User: The target is a FecR domain-containing protein from Gammaproteobacteria: MLRVLGLAAGVGGAAWLAREEGAILLADHRTAPGQRLAVELEDGSRLLLNTRSAVDVRFDAGQRLLRLRAGEILLESAAMHGRRDARPLIVATEHGAVQALGTRFTVRLFDGRTVVNV

The starting design is a 66-residue minibinder: SGDMRFEFIFDAENKKSTIIYRKGDKIIEKTVPGEFAMLKFDEEKNAYIVYDKDGNVLLTVSADDD

Modelled complex:
Amino acid sequence: MLRVLGLAAGVGGAAWLAREEGAILLADHRTAPGQRLAVELEDGSRLLLNTRSAVDVRFDAGQRLLRLRAGEILLESAAMHGRRDARPLIVATEHGAVQALGTRFTVRLFDGRTVVNV
Amino acid sequence: SGDMRFEFIFDAENKKSTIIYRKGDKIIEKTVPGEFAMLKFDEEKNAYIVYDKDGNVLLTVSADDD
């Protein structure tokens, strides 16, 4: 009984962790613990990833979507750098989205919460 | 002046969102019916507007100190 329960819990936990790490590894931009990364996006926005972060870039004709999968980003929008783009700039998380927060803001996934600093 | 900070927590069982934000020197906690879906700044109103998934306004927070 205990061996079966231990095995089932171990297998389920390992599979869940592998799936989560796979999504982070497949992210368009990602950072390791202790690593930070600055990325210039095609619209001229600057995206700064804090440690242990992962973000996908999904720009199309209708919107400039960033999907934050883990961690924290700072976004300096294209308008901050003198460029205009009429498409809405949206940061989406599993908990919701943020739009039009001015030229500079952060979004963090933390403990089941979305934390936004403007 | 300075930074605005928002924290969003959704209680799916009761279909309520808790929004925690700073106003002046105070931390304000509001629980509103509905699921948080979008935080947006409205420049004409100089306000942050929180929407549910259906586009209804859950909360408006003025950026004015007045």

Where do they meet?

Advisor: Binder strand 1 pairs with target Arg113 to Val118, and binder strand 4 lies along target His95 to Leu101. Every residue named from 90 upward is the target's; the others are the binder's. All structures and binding outcomes here are computed, not measured. Each round is compared with the baseline, the best design so far, and its edits carry forward only if they improve on it.

User: Leu39 packs against Val98, Leu101 and Val116, with backbone hydrogen bonds to Ala97 and Gln99. Does L39N improve the fit?

Advisor: No, predicted binding worsens. The binder shifts, and Asn39 keeps only the Ala97 bond. A polar amide probably suits this hydrophobic patch poorly.

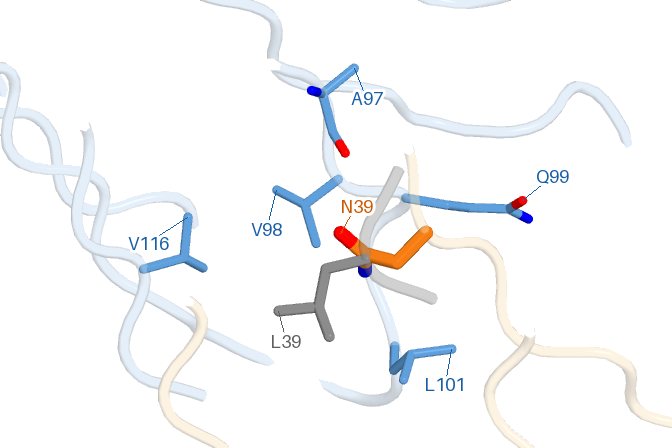
L39N, with the old side chain gray, the new one orange, and target residues including Val98, Leu101 and Val116 blue. Only one of the repeated predictions is pictured each time, with dashes for its possible hydrogen bonds; the discussion ignores those that don't recur across predictions.

User: Phe36, in a loop, rests on His95 and Gly96. Would F36P hold on more firmly?

Advisor: No, far less firmly by prediction. No reliable pose emerges. Proline removes the aromatic ring and may distort the approach to strand 4.

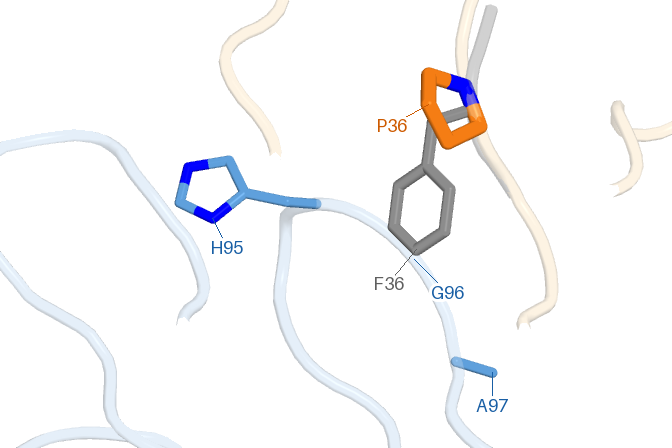
F36P beside target His95, Gly96 and Ala97.

User: Beyond Phe36, Ala37 makes a backbone bond to Ala97, and Phe41 grazes Gln99 to Leu101. Is F36Y/A37L/F41Q a help or a hindrance?

Advisor: Neither, really, in the prediction. In a shifted pose, Tyr36 meets Ile90 and Ala97, both Tyr36 and Leu37 hydrogen-bond to Gln99, and Gln41 reaches Thr103. Rearranged strand 1 contacts may offset these gains.

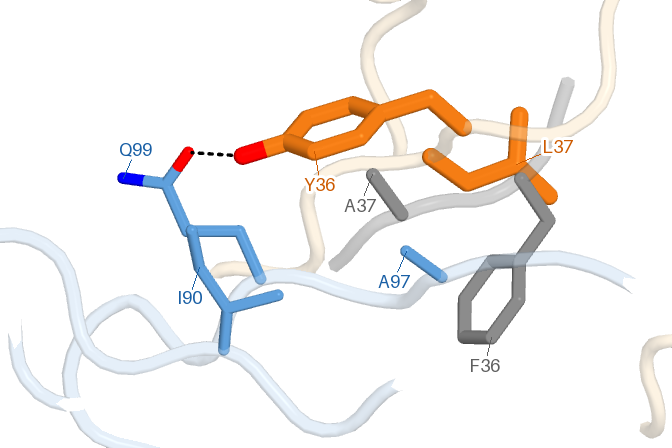
F36Y/A37L near target Ile90, Ala97 and Gln99, with the old binder overlaid on the new pose.

User: Lys40 touches Gln99, and Tyr48, on strand 5, joins Leu39 against Leu101. Does L39S/K40T/Y48N gain or lose affinity?

Advisor: It loses predicted affinity heavily, with no dependable placement. Stripping hydrophobic cover from Leu101 is a plausible cause.

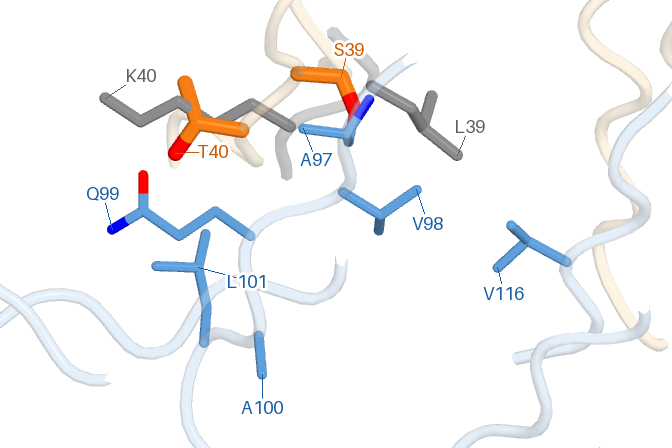
L39S/K40T near target Val98, Gln99 and Leu101.

User: Arg5, on strand 1, lies against Val115 and Asn117. Does R5I improve complementarity?

Advisor: No, modelled binding worsens. Ile5 retains only Asn117, perhaps because a side chain that branches so close to the backbone cannot span both.

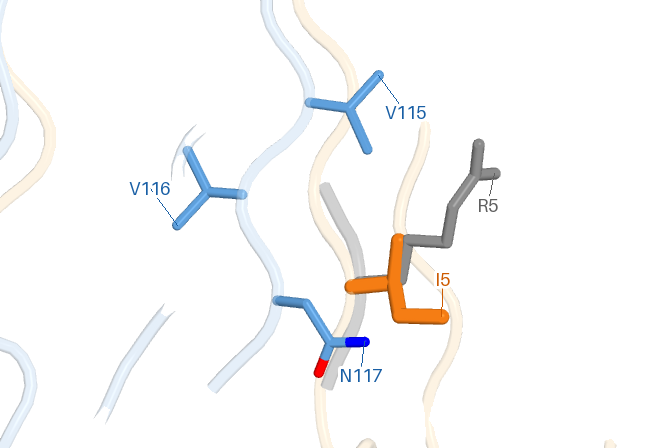
R5I beside target Val115 to Asn117.

User: Met38 covers Ala97 and Val98. Would M38L grip more firmly?

Advisor: No, about as firmly as before, by prediction. Leucine keeps both contacts, apparently an equivalent hydrophobic substitute. The baseline retains methionine.

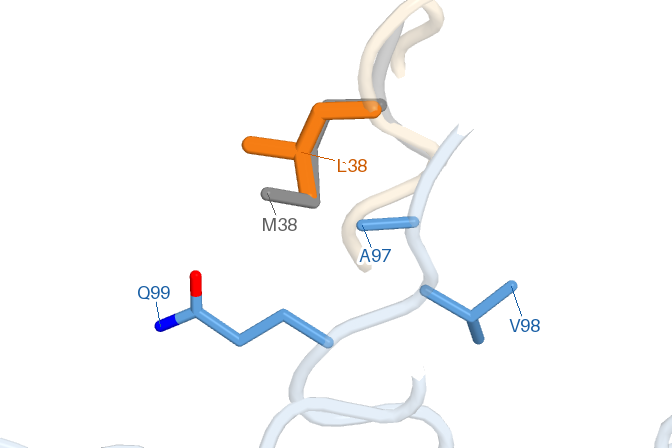
M38L beside target Ala97 to Gln99.

User: Glu7 touches Val115 and forms a salt bridge with Arg113, which Ile9 also contacts. With Phe36 changed too, what is your verdict on E7K/I9Q/F36L?

Advisor: A large predicted hindrance. The pose shifts, Lys7 and Gln9 contact Val115 rather than Arg113, and Leu36 only brushes His95 and Gly96. These losses may all contribute.

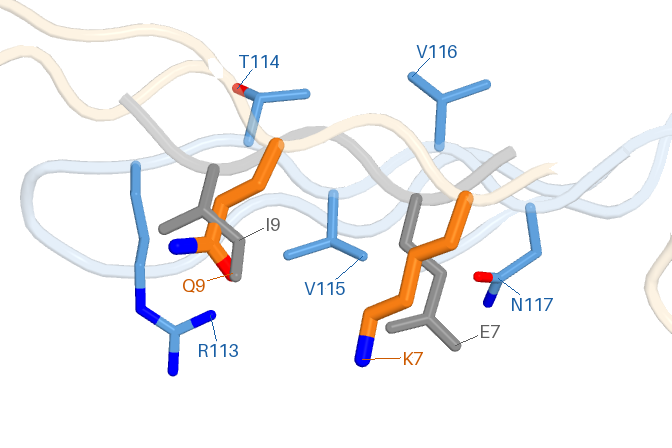
E7K/I9Q along target Arg113 to Asn117, with the old binder overlaid on the new pose.

User: Arg5, Phe36 and Met38 together touch both target segments. Does R5L/F36I/M38W gain or lose affinity?

Advisor: It loses predicted affinity. Leu5 keeps Val115 and Asn117, Trp38 trades Val98 for Ile90, and Ile36 scarcely reaches His95 and Gly96. Looser loop packing may be involved.

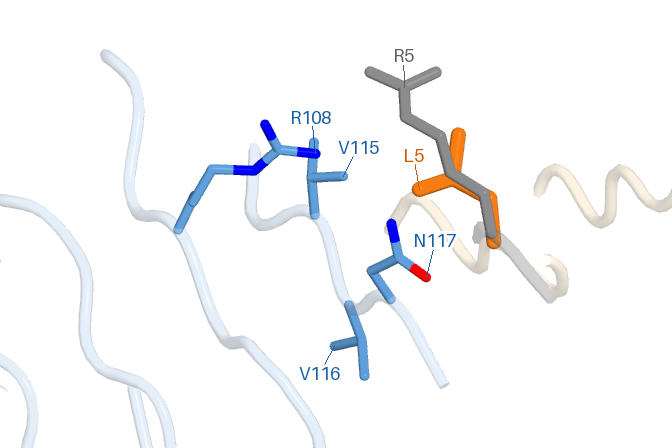
R5L near target Arg108, Val115 and Asn117.

User: Tyr48 leans on Leu101. Does Y48W improve the fit?

Advisor: No, computed binding worsens. Trp48 meets Val118 instead, and Leu39 also loses Leu101, although Asp3 gains a backbone bond to Val118. The larger ring probably disturbs local packing.

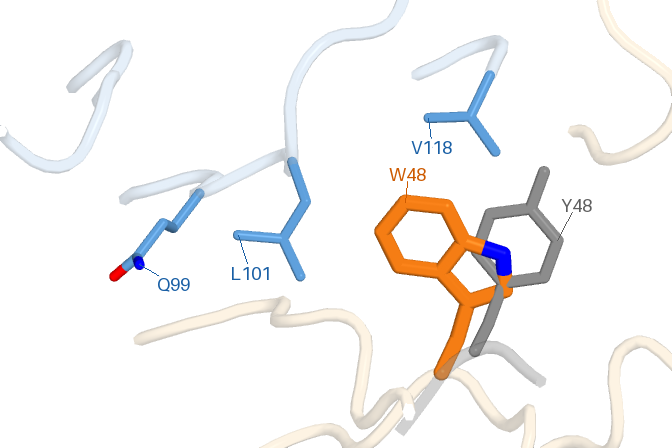
Y48W near target Gln99, Leu101 and Val118.

User: Ala37 bonds to Ala97 through its backbone. Would A37S hold more firmly?

Advisor: No, the predicted hold is about the same, so the baseline stays. Asp3 gains a bond to Val118, and Ser37 keeps the Ala97 bond, which presumably depends little on the side chain.

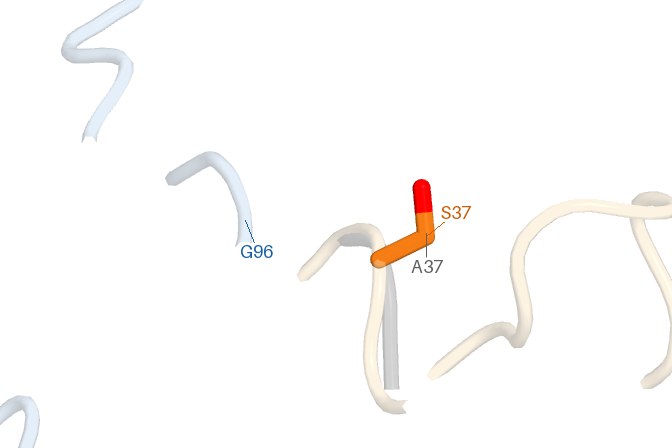
A37S beside target Gly96.

User: Glu7 pairs with Arg113, Phe36 meets His95 and Gly96, and Lys40 touches Gln99. Does E7D/F36Y/K40E help or hinder?

Advisor: It is a severe predicted hindrance, leaving no trustworthy pose. Tyr36 is tolerated in another combination, so suspicion leans toward the shortened acid or the charge reversal.

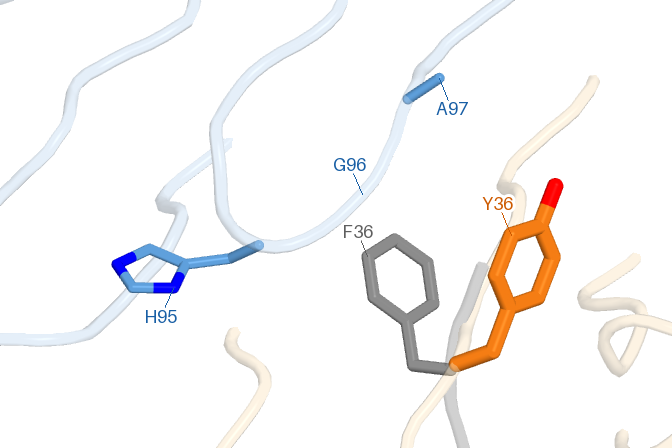
F36Y near target His95 to Ala97, with the variant overlaid on the earlier pose.

User: Arg5 spans Val115 and Asn117, while Leu39 and Tyr48 share the hydrophobic patch. Does R5A/L39V/Y48D gain or lose affinity?

Advisor: Predicted affinity falls sharply. The pose shifts, Ala5 and Asp48 hardly touch the target, and Val39 keeps its backbone bonds but packs only against Leu101. The smaller side chains probably leave gaps.

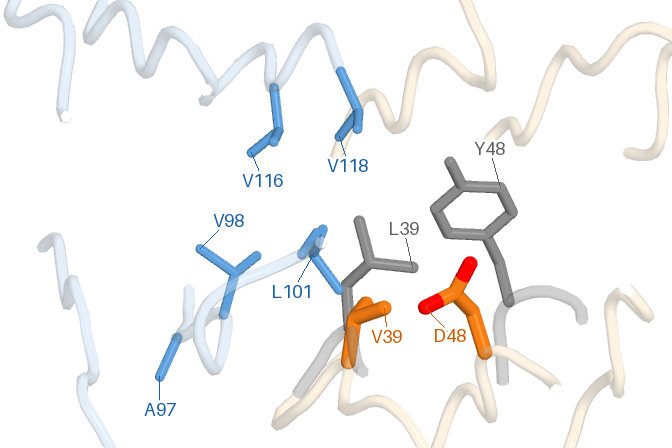
L39V/Y48D near target Val98, Leu101 and Val116.

User: Phe8 makes a backbone bond to Thr114, beside Glu7's salt bridge. Does E7L/F8N/L39V, which also alters Leu39 on the patch, improve complementarity?

Advisor: No, predicted binding is far worse, with no convincing pose. Changing both contact strands may undermine their packing, but no edit is isolated.

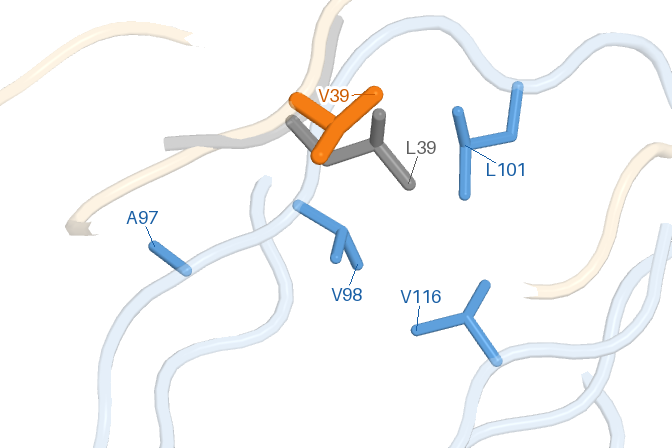
L39V near target Val98, Leu101 and Val116, with the variant overlaid on the earlier pose.

User: Met38, Leu39 and Tyr48 cover Ala97, Val98, Leu101 and Val116 between them. Would M38I/L39E/Y48T hold more firmly?

Advisor: No, less firmly in the model. In a different pose, Ile38 and Glu39 engage only Gln99, and Thr48 has no lasting contact. The hydrophobic patch likely disfavors a charge.

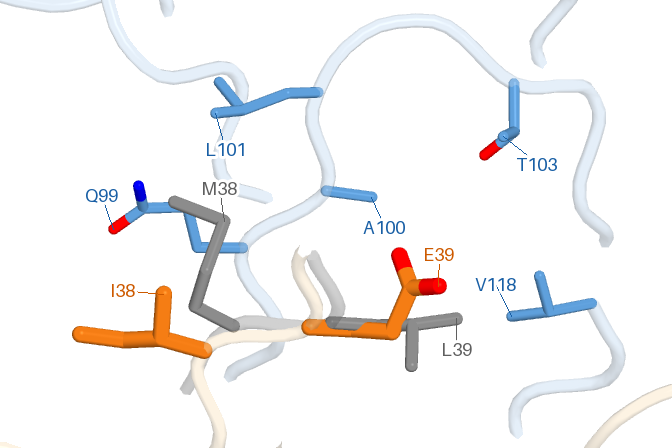
M38I/L39E near target Gln99 and Leu101, with the old binder overlaid on the new pose.

User: Arg5 rests on Val115 and Asn117. What is your verdict on R5Q?

Advisor: A predicted help, and it becomes the baseline. Gln5 keeps both contacts and hydrogen-bonds to Asn117, a likely source of the gain. Asp3 bonds to Val118 and Phe8 packs against Thr114, while Phe36 loses His95.

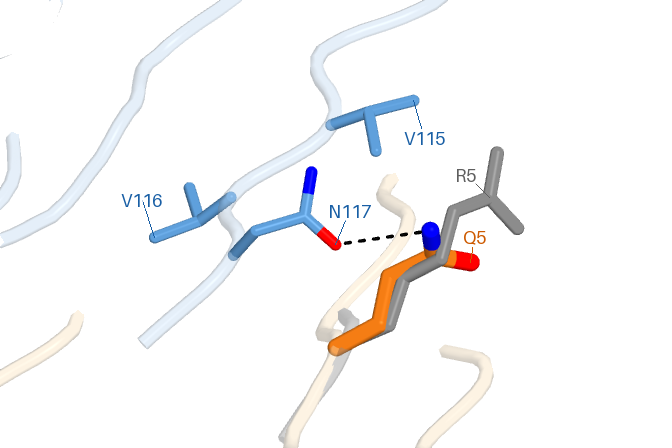
R5Q beside target Val115 to Asn117.

User: Met4 and Phe6 make backbone bonds to Val118 and Val116, respectively, and Leu39 covers Val98 and Val116. Does M4F/F6L/L39V gain or lose affinity?

Advisor: It loses much of its predicted affinity. Phe4 and Leu6 lack those bonds, and Val39 keeps only its backbone bonds. Strand pairing and packing seem to weaken together.

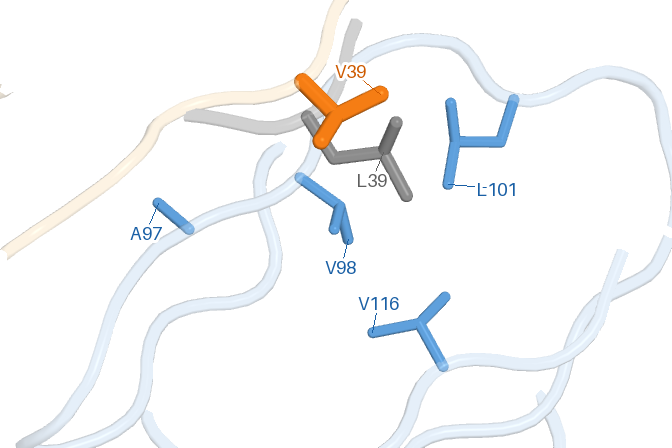
L39V near target Val98, Leu101 and Val116.

User: Loop residue Asp3 bonds to Val118, Glu7 contacts Arg113 and Val115, and loop residue Glu43 has no stable contact. Does D3I/E7R/E43Q improve the fit?

Advisor: Yes, predicted binding improves, giving a new baseline. Strand 1 slides by two residues, pairing Phe6 with Val118 and Phe8 with Val116. Arg7 lies across Val115 and Asn117, taking over Gln5's hydrogen bond to the latter. Ile3 and Gln43 make no lasting contact. The new strand alignment may explain the gain, though none of these edits is tested alone.

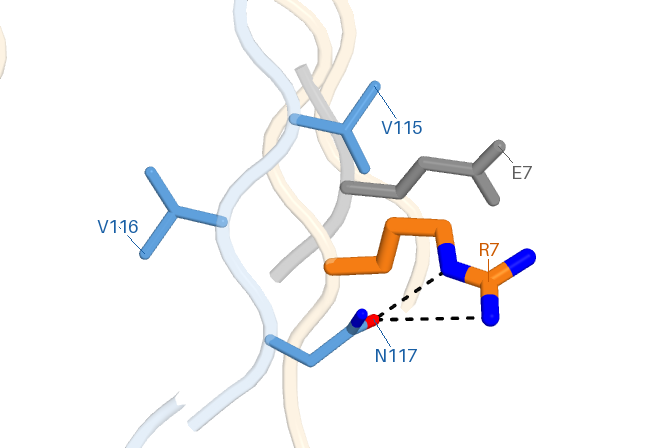
E7R beside target Val115 to Asn117, with the old binder overlaid on the new pose.

User: Ile9 now touches Val115, Phe36 meets His95 and Gly96, and Lys40 meets Gln99. Would I9V/F36I/K40H grip more firmly?

Advisor: No, far less firmly by prediction, and no pose is reliable. Reduced reach at several contacts could be responsible.

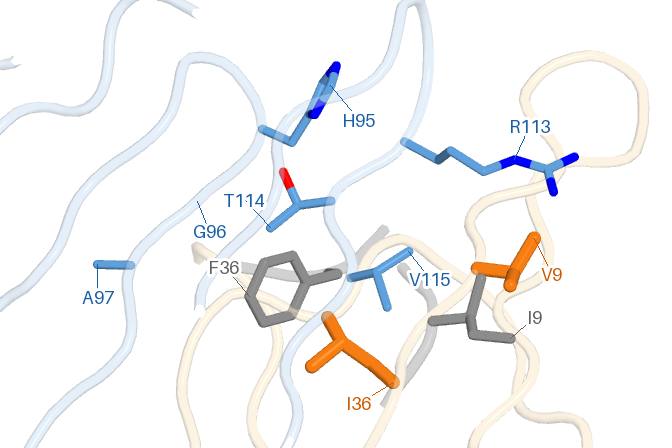
I9V/F36I near target His95, Gly96 and Val115, with the variant overlaid on the earlier pose.

User: Phe8 bonds to Val116, loop residue Ala12 contacts His95 and Gly112, and Phe41 skims Gln99 to Leu101. Is F8V/A12H/F41L a help or a hindrance?

Advisor: A large predicted hindrance, which the contacts do not explain. Val8 and His12 keep their partners, and Leu41 adds a backbone bond to Gln99.

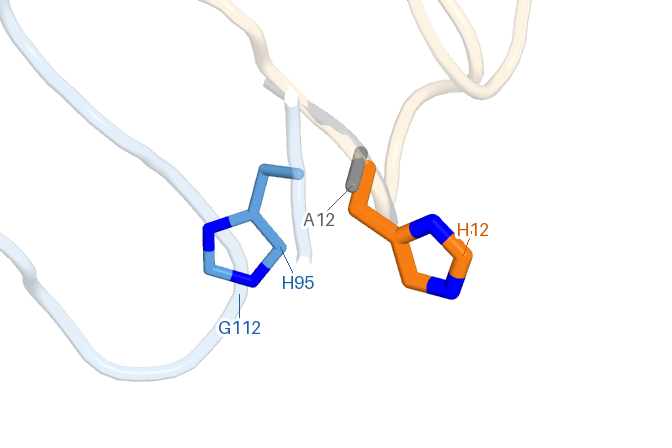
A12H beside target His95 and Gly112.

User: Which design is best overall?

Advisor: The one carrying D3I/R5Q/E7R/E43Q, predicted to bind far better than the start: SGIMQFRFIFDAENKKSTIIYRKGDKIIEKTVPGEFAMLKFDQEKNAYIVYDKDGNVLLTVSADDD

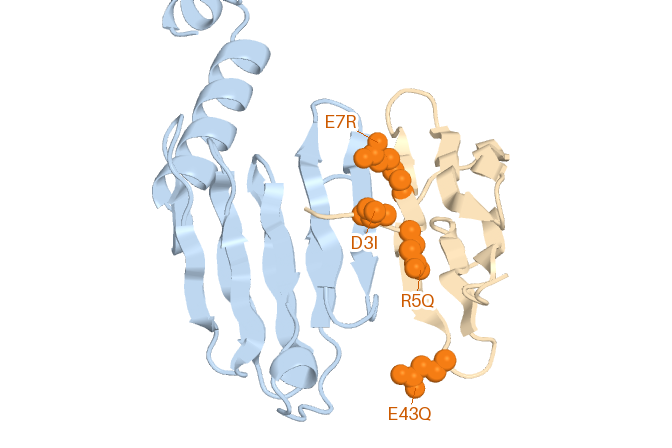
The final complex, with the target pale blue, the binder pale orange and the changed side chains as orange spheres.

User: What does this target want from a binder?

Advisor: The predictions favor backbone pairing along both target segments. On strand 1, Phe6, Phe8 and Phe10 pair with Val118, Val116 and Thr114, and Asp11 now supplies the salt bridge to Arg113. Glutamine at binder position 5 and arginine at 7, both able to hydrogen-bond to Asn117, appear to suit this strand.

Along the other segment, the predictions favor an aromatic at 36, methionine or leucine at 38, leucine at 39, and Tyr48 against Leu101, with Lys40 retained beside Gln99. Position 37 is more tolerant. They disfavor proline at 36, isoleucine at 5, tryptophan at 48, and polar or smaller residues at 39. Shrinking Phe6 or Phe8 also looks risky, although that evidence, like much of that for position 39, comes from combined edits.